The starting design is a 94-residue helical minibinder set against a DJ-1/PfpI domain-containing protein from Bacillaceae. All structures and outcomes here are computed predictions, untested by experiment.

Target sequence: MKKKVLVYLYPQFREVEIMTTLSIIGKKYEVLPFSLLPGTVTSECGLMMQPTIKMKNISPMDYEMLIIPGGKQAFTQGNPRLLHLLQVFDREGIKIAAIGNGAAILGRAGILNGKSYTISLREEEFTKTANWLNGTYVAKQIVEDKNLLTAKSHAYIDFGLMIGDRLQCFDGLEEYNFFKGTSSF

Starting design: SELNYDLFGAKKDPKKAIEAMKEFAKKQGGLTDEEVEELLKEAKDDPEYFFILIEAKIEVKAGQDEDYVRALLEYNTGLTPEQIEEVLRIVFGR

Folding the sequences together gives this model.
Amino acid sequence: MKKKVLVYLYPQFREVEIMTTLSIIGKKYEVLPFSLLPGTVTSECGLMMQPTIKMKNISPMDYEMLIIPGGKQAFTQGNPRLLHLLQVFDREGIKIAAIGNGAAILGRAGILNGKSYTISLREEEFTKTANWLNGTYVAKQIVEDKNLLTAKSHAYIDFGLMIGDRLQCFDGLEEYNFFKGTSSF
Amino acid sequence: SELNYDLFGAKKDPKKAIEAMKEFAKKQGGLTDEEVEELLKEAKDDPEYFFILIEAKIEVKAGQDEDYVRALLEYNTGLTPEQIEEVLRIVFGR
């Protein structure tokens, strides 16, 4: 029986930020997308993805990780079901990985407090998120602190590689180098 | 575990859950004191209904329309269609 990873999908999520990660983990983990709305979620580039679990049916202890992509709508992600779920994952020490401006959703949930993190924000996004970002910003491509993993938007390859490593997804260096985009040949 | 059906510990201590929900609505949800107190009056001290009103109001403040909030409530709650329309009346100010 495969171990499980949750993925939060919301309108116009930036699919490029998570697809390498999902490809790395999908052979060894059951990937369960969820959303707040019925039906498919359309990504930034127009991919229509069907969630497979309802938020109310999520039991946090069943999951090894929760993955949160960034997106154009990251700043409207204030639904208390989502934010409370994040607080429970954090309280239980379950891994949470966020990329791009998706880390602002963690900030809004209050789970960046007392932790180091990184984030990608556009200039116009600063005023919308300043009150939520109460952790310690670190100007690195990827930051891991306790159960949180955060990455800059453009670090989506290394984000997937680090998650794959933490979840023991690689059977050898050849697979790792394939996803890294490097090859011995 | 408790998360699935016991939001903010409401089954164990409904009064403590209501206070936690009020604080959450202001700090994470961006609701004003006045908005929170209005929703609490509408909820008549029912913590699960209070949570639903807070959830819906946060989405309205985020700019979501009635169709969006209706779909969200249908998907995530056990409310009847009649109950959902009452929530919409309250949070859209009708």

The binder's helix 3 lies across target N79, P80 and R81, while helix 4 covers the target loop from L36 to P38. Helix 1 and the binder's N-terminal loop meet the surface around target L83 and H84. This design is our current lead.

## Candidate 1

The F51→Y + E55→H variant is predicted to bind far worse. In the lead, both helix 3 residues rest against target P80 and R81, and E55 adds a hydrogen bond to target N79 and a salt bridge to R81. Histidine gives up the negative charge, a plausible cost, but the variant has no reliable pose to inspect.

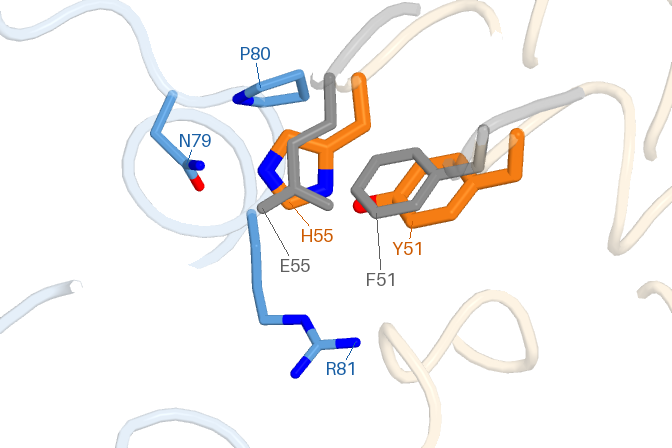
E55→H and F51→Y beside target N79, P80 and R81, with old side chains gray, new ones orange and target residues blue. The close-ups each come from a single predicted structure, whose polar contacts are dashed; the text counts only contacts that most of the models share.

## Candidate 2

The E55→N + Y75→L + N76→T variant is expected to bind far less avidly than the current lead. Besides removing the acid, it alters two helix 4 contacts: Y75 spans target L36, L37, P38 and K54, and N76 hydrogen-bonds to the target's L36 backbone. The new side chains cannot be placed with confidence.

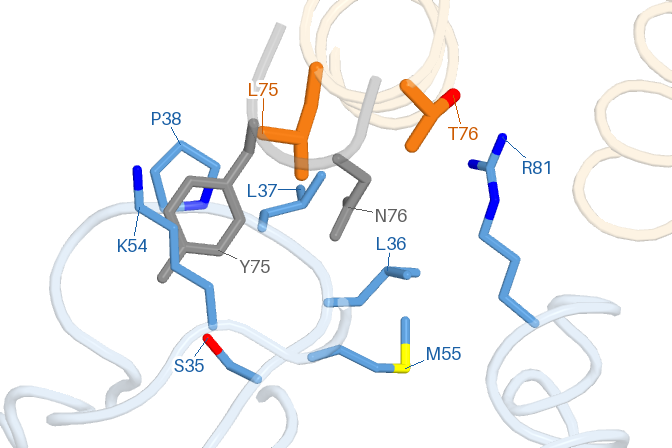
Y75→L and N76→T near target L36, L37, P38, K54 and R81.

## Candidate 3

So here's the deal with E55→Y + Y68→M + Y75→V: predicted binding is much weaker. The salt-bridging acid goes, along with two helix 4 rings that touch target L37. No dependable pose emerges, and the three effects cannot be separated.

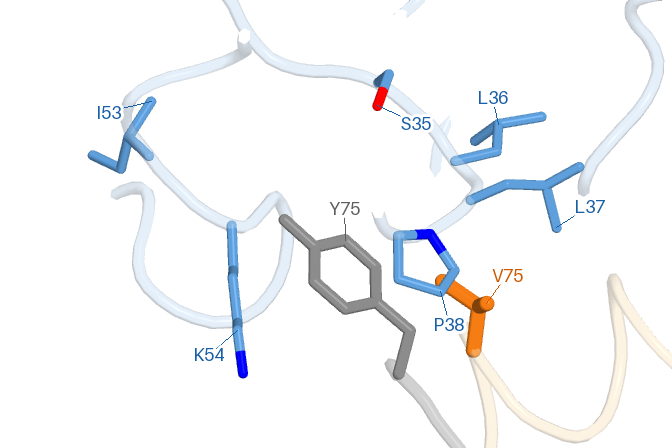
Y75→V beside target L36, L37, P38 and K54.

## Candidate 4

The prediction places N4→D + Q28→F + F51→L below the current lead. On helix 1, F28 extends its contact from target A109 to R108 and G110. However, loop residue 4 lets go of target S59, and L51 keeps target P80 but loses R81. The gain at the edge may not repay the losses elsewhere.

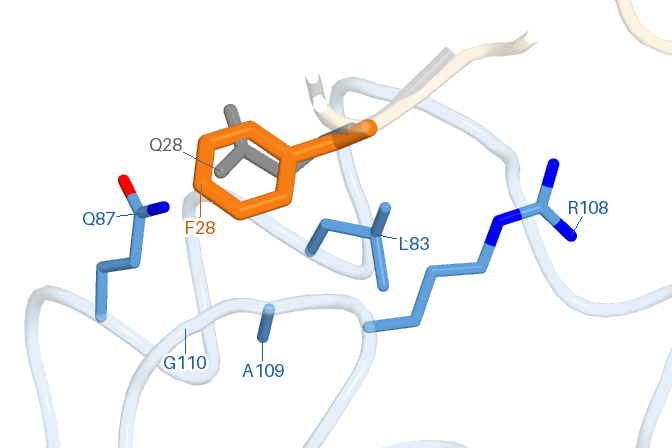
Q28→F near target R108, A109 and G110.

## Candidate 5

N4→Y + E55→Q is predicted to impair binding severely. Q55 still hydrogen-bonds to target N79, but the neutral amide cannot form the salt bridge to target R81. That suggests charge matters, although Y4 also leaves target S59 and only grazes target H84.

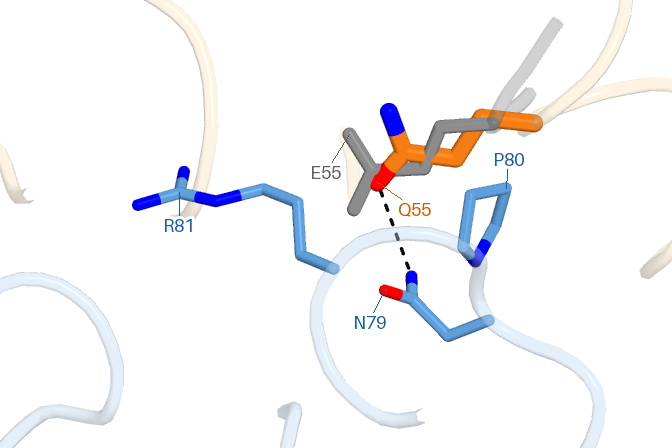
E55→Q beside target N79, P80 and R81.

## Candidate 6

The N4→H + E55→D + Q64→T variant is expected to bind far worse. Binder Q64 sits in a loop with no lasting target contact, whereas N4 and E55 are both at the interface. Aspartate keeps the charge but may be too short to reach target N79 and R81, a guess in the absence of a trustworthy pose.

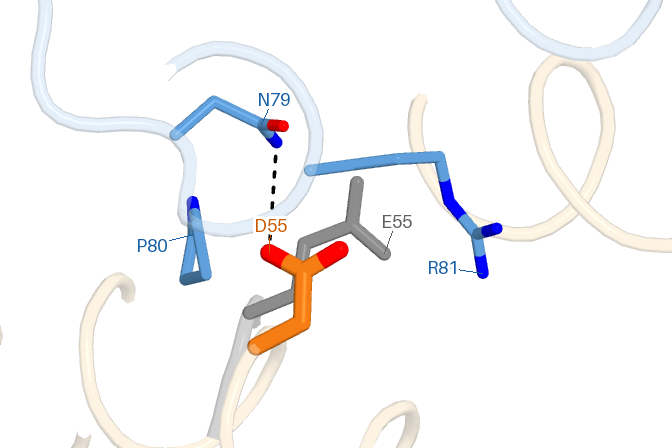
E55→D beside target N79, P80 and R81.

## Candidate 7

The E2→G + Y75→F variant is predicted to bind more avidly than the current lead. F75 touches the same target residues as tyrosine, so that packing does not seem to need the hydroxyl. Loop residue 2, previously free, now brushes target R81, and binder L7 reaches target H84. These small shifts do not clearly explain the gain. Both changes carry forward.

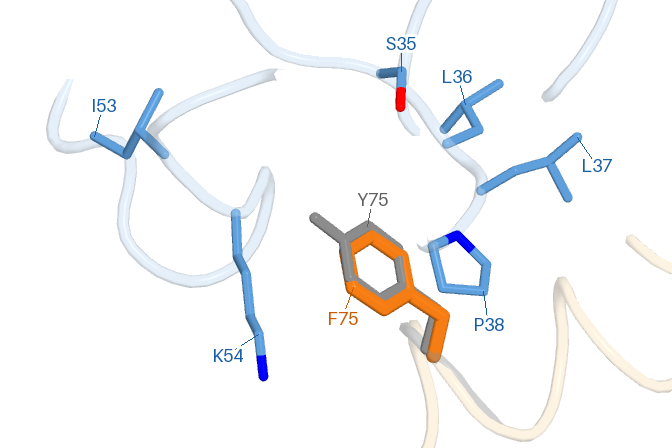
Y75→F against target L36, L37, P38 and K54.

## Candidate 8

With G29→Q + F51→Q, the story is much weaker predicted binding. On helix 1, Q29 turns a glancing contact with target R108 into a hydrogen bond. But Q51 hardly reaches target R81, where phenylalanine lay against both it and P80. A flexible amide is probably a poor substitute for a ring on that surface.

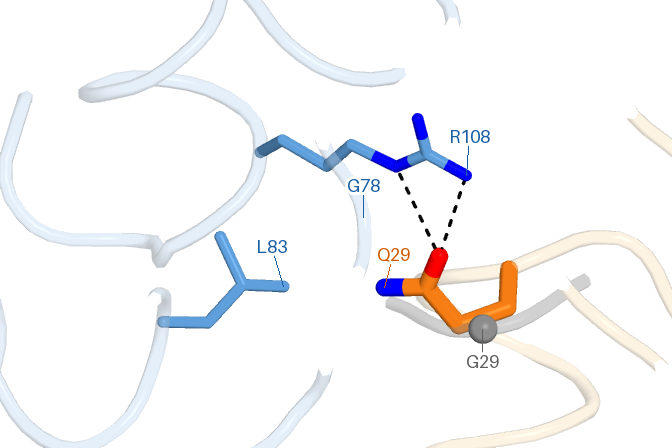
G29→Q near target G78, L83 and R108.

## Candidate 9

Modelling ranks F24→Y + F51→Y + F75→V far below the current lead. Two rings that touch target P80 gain hydroxyls, which can be costly to bury, and the ring over target L36 to P38 shrinks to valine. The pose is too uncertain to show which matters.

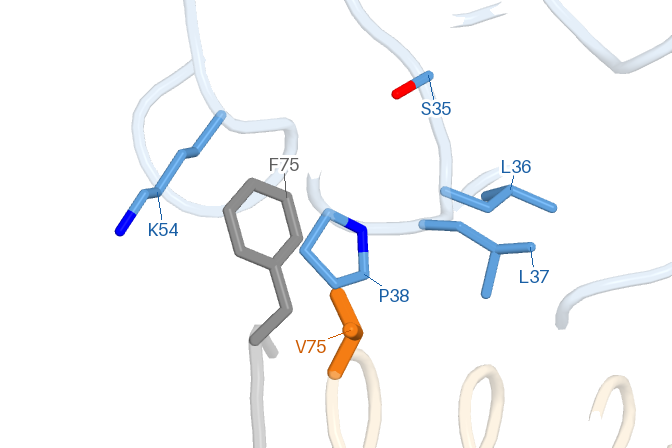
F75→V beside target L36, L37, P38 and K54.

## Candidate 10

Y5→L + A62→L + A71→V is expected to improve binding. In the N-terminal loop, L5 keeps target P60, H84 and L85 and adds V88. On helix 3, residue 62 trades target T76 for G78, while V71 on helix 4 stays against target P38. Binder F24 also picks up target H84 and Q87. A snugger nonpolar fit may be the shared benefit, and all three changes join the lead.

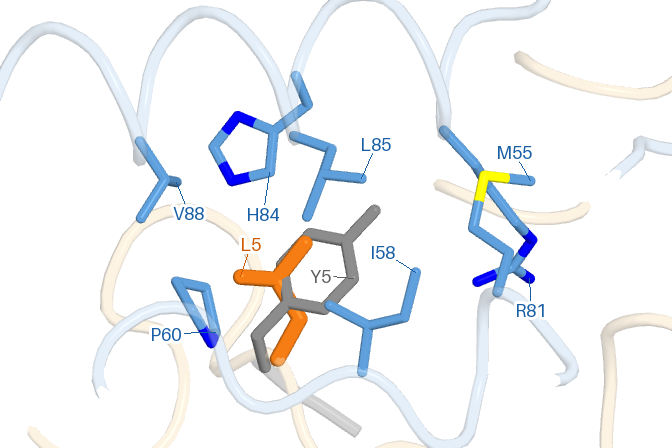
Y5→L among target P60, H84, L85 and V88.

## Candidate 11

The F24→I + E55→Q + N76→Y variant is predicted to bind far worse. I24 retains only a faint touch on target P80, and Q55 swaps the salt bridge to target R81 for a hydrogen bond. Y76 adds packing against target L36, M55 and R81, but the binder shifts and its L5 loses target H84, L85 and V88.

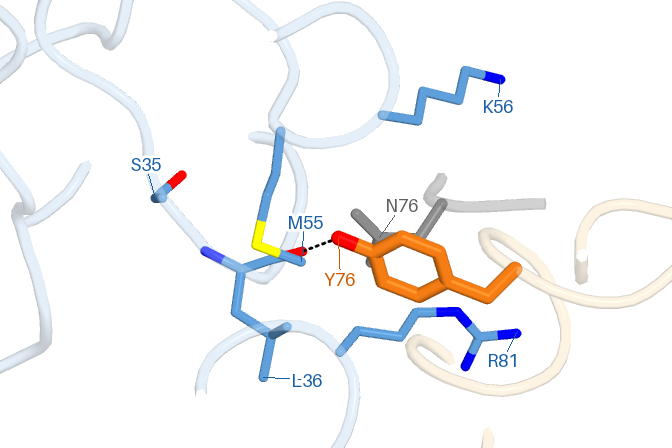
N76→Y near target L36, M55 and R81.

## Candidate 12

The N4→T + E59→I + T77→M variant is computed to bind far less avidly than the current lead. Residue 4 moves a hydrogen bond from the backbone of target N57 to that of K56, and loop residue M77 settles against target R81. On helix 3, I59 touches target N79 and P80 but cannot make glutamate's hydrogen bond to N79, possibly leaving that amide less satisfied.

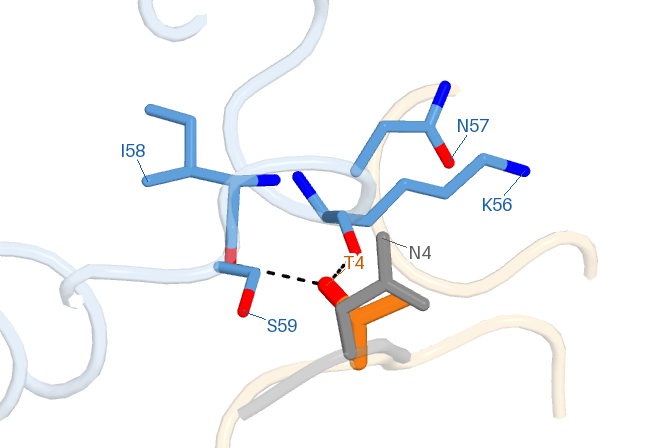
N4→T beside target K56, N57 and S59.

## Candidate 13

Here's the deal with F24→L + E59→I: it is expected to bind worse. L24 holds target P80 and H84 but loses L83 and Q87, and I59 again replaces a hydrogen bond to target N79 with simple packing. Either loss could contribute.

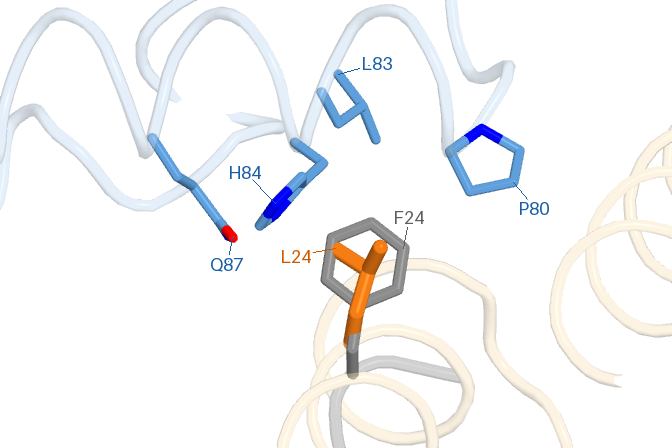
F24→L near target P80, L83, H84 and Q87.

## Candidate 14

The prediction puts I58→V + F75→Y above the current lead. The smaller V58 on helix 3 still meets target P80, and the restored Y75 covers the same target residues as phenylalanine. The contacts offer no clear reason for the improvement. Both changes are kept.

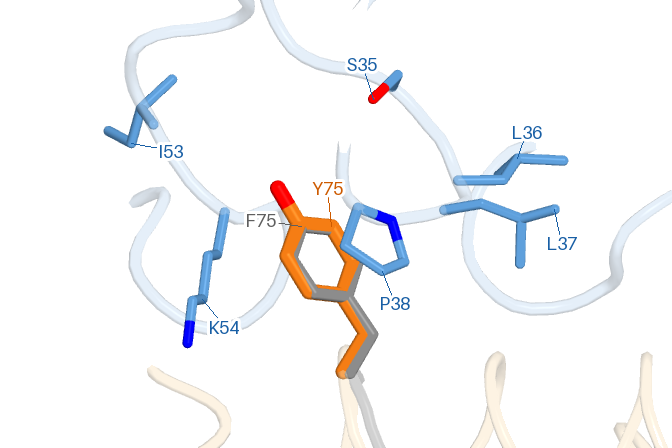
F75→Y against target L36, L37, P38 and K54.

## Candidate 15

N4→T + E55→T is predicted to impair binding. T4 loses the hydrogen bonds to the target backbone at K56 and N57 and only skims S59. T55 stays against target P80 and R81, but without the salt bridge or the hydrogen bond to target N79. Packing alone seems not to replace these polar links.

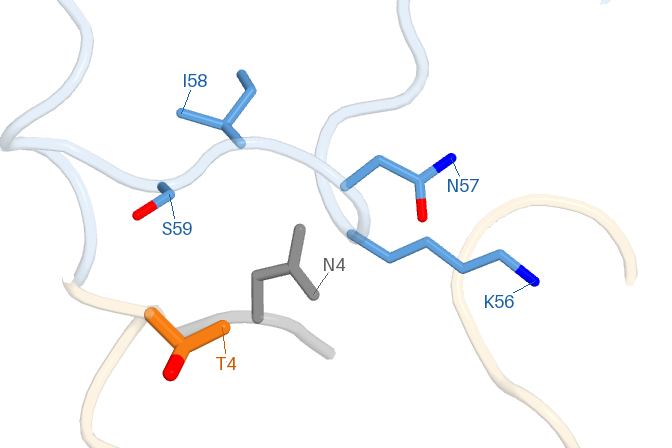
N4→T near target K56, N57, I58 and S59.

## Candidate 16

The F24→I + N76→Y variant is computed to bind far worse. Y76 keeps the hydrogen bond to the target's L36 backbone and gains packing, but I24 loses all steady contact with the target. Binder N4 and L5 also slip from target N57 and P60, respectively. E55 is unchanged, so keeping it is apparently not enough.

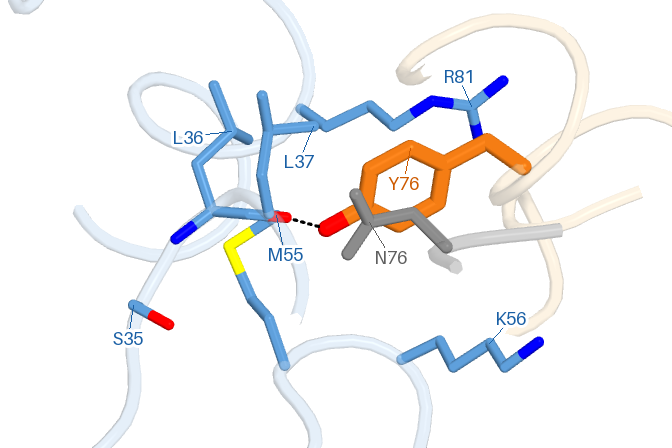
N76→Y beside target L36, M55 and R81.

## What this target wants

The best design is candidate 14, predicted to bind far better than the start through a confidently modelled interface. Its net changes are E2→G + Y5→L + I58→V + A62→L + A71→V.

Final design: SGLNLDLFGAKKDPKKAIEAMKEFAKKQGGLTDEEVEELLKEAKDDPEYFFILIEAKVEVKLGQDEDYVRVLLEYNTGLTPEQIEEVLRIVFGR

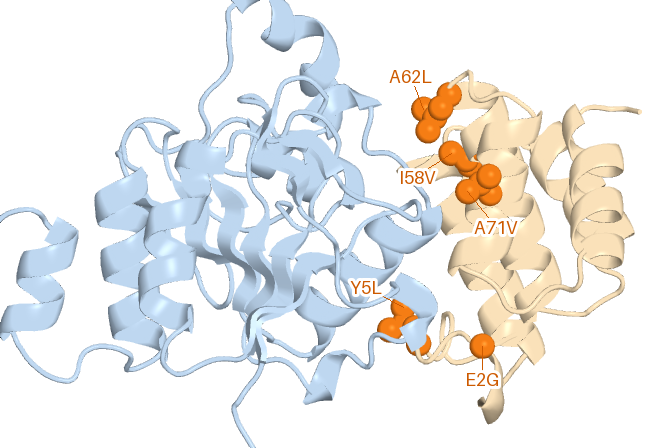
The final complex, with the target pale blue, the binder pale orange and side chains that differ from the start as orange spheres.

Every candidate combines changes, so preferences at single positions are inferences. At the center, the predictions favor glutamate at binder position 55, with the charge and reach to engage target R81 and N79, and another glutamate at 59 to hydrogen-bond to N79. They favor phenylalanines at binder 24 and 51 around target P80, and either tyrosine or phenylalanine at 75 over target L36 to P38.

Around that core, the favored designs keep asparagines at binder 4 and 76 for hydrogen bonds to the target backbone. Aliphatic side chains fill in the rest: binder L5 by target P60 and V88, V58 by P80, L62 by G78 and V71 by P38.

The predictions argue against shortening or neutralizing binder E55, replacing F24 or F51, or putting a non-aromatic residue at 75. Extra contacts from bulkier residues at 28, 76 or 77 never make up for the losses that accompany them here.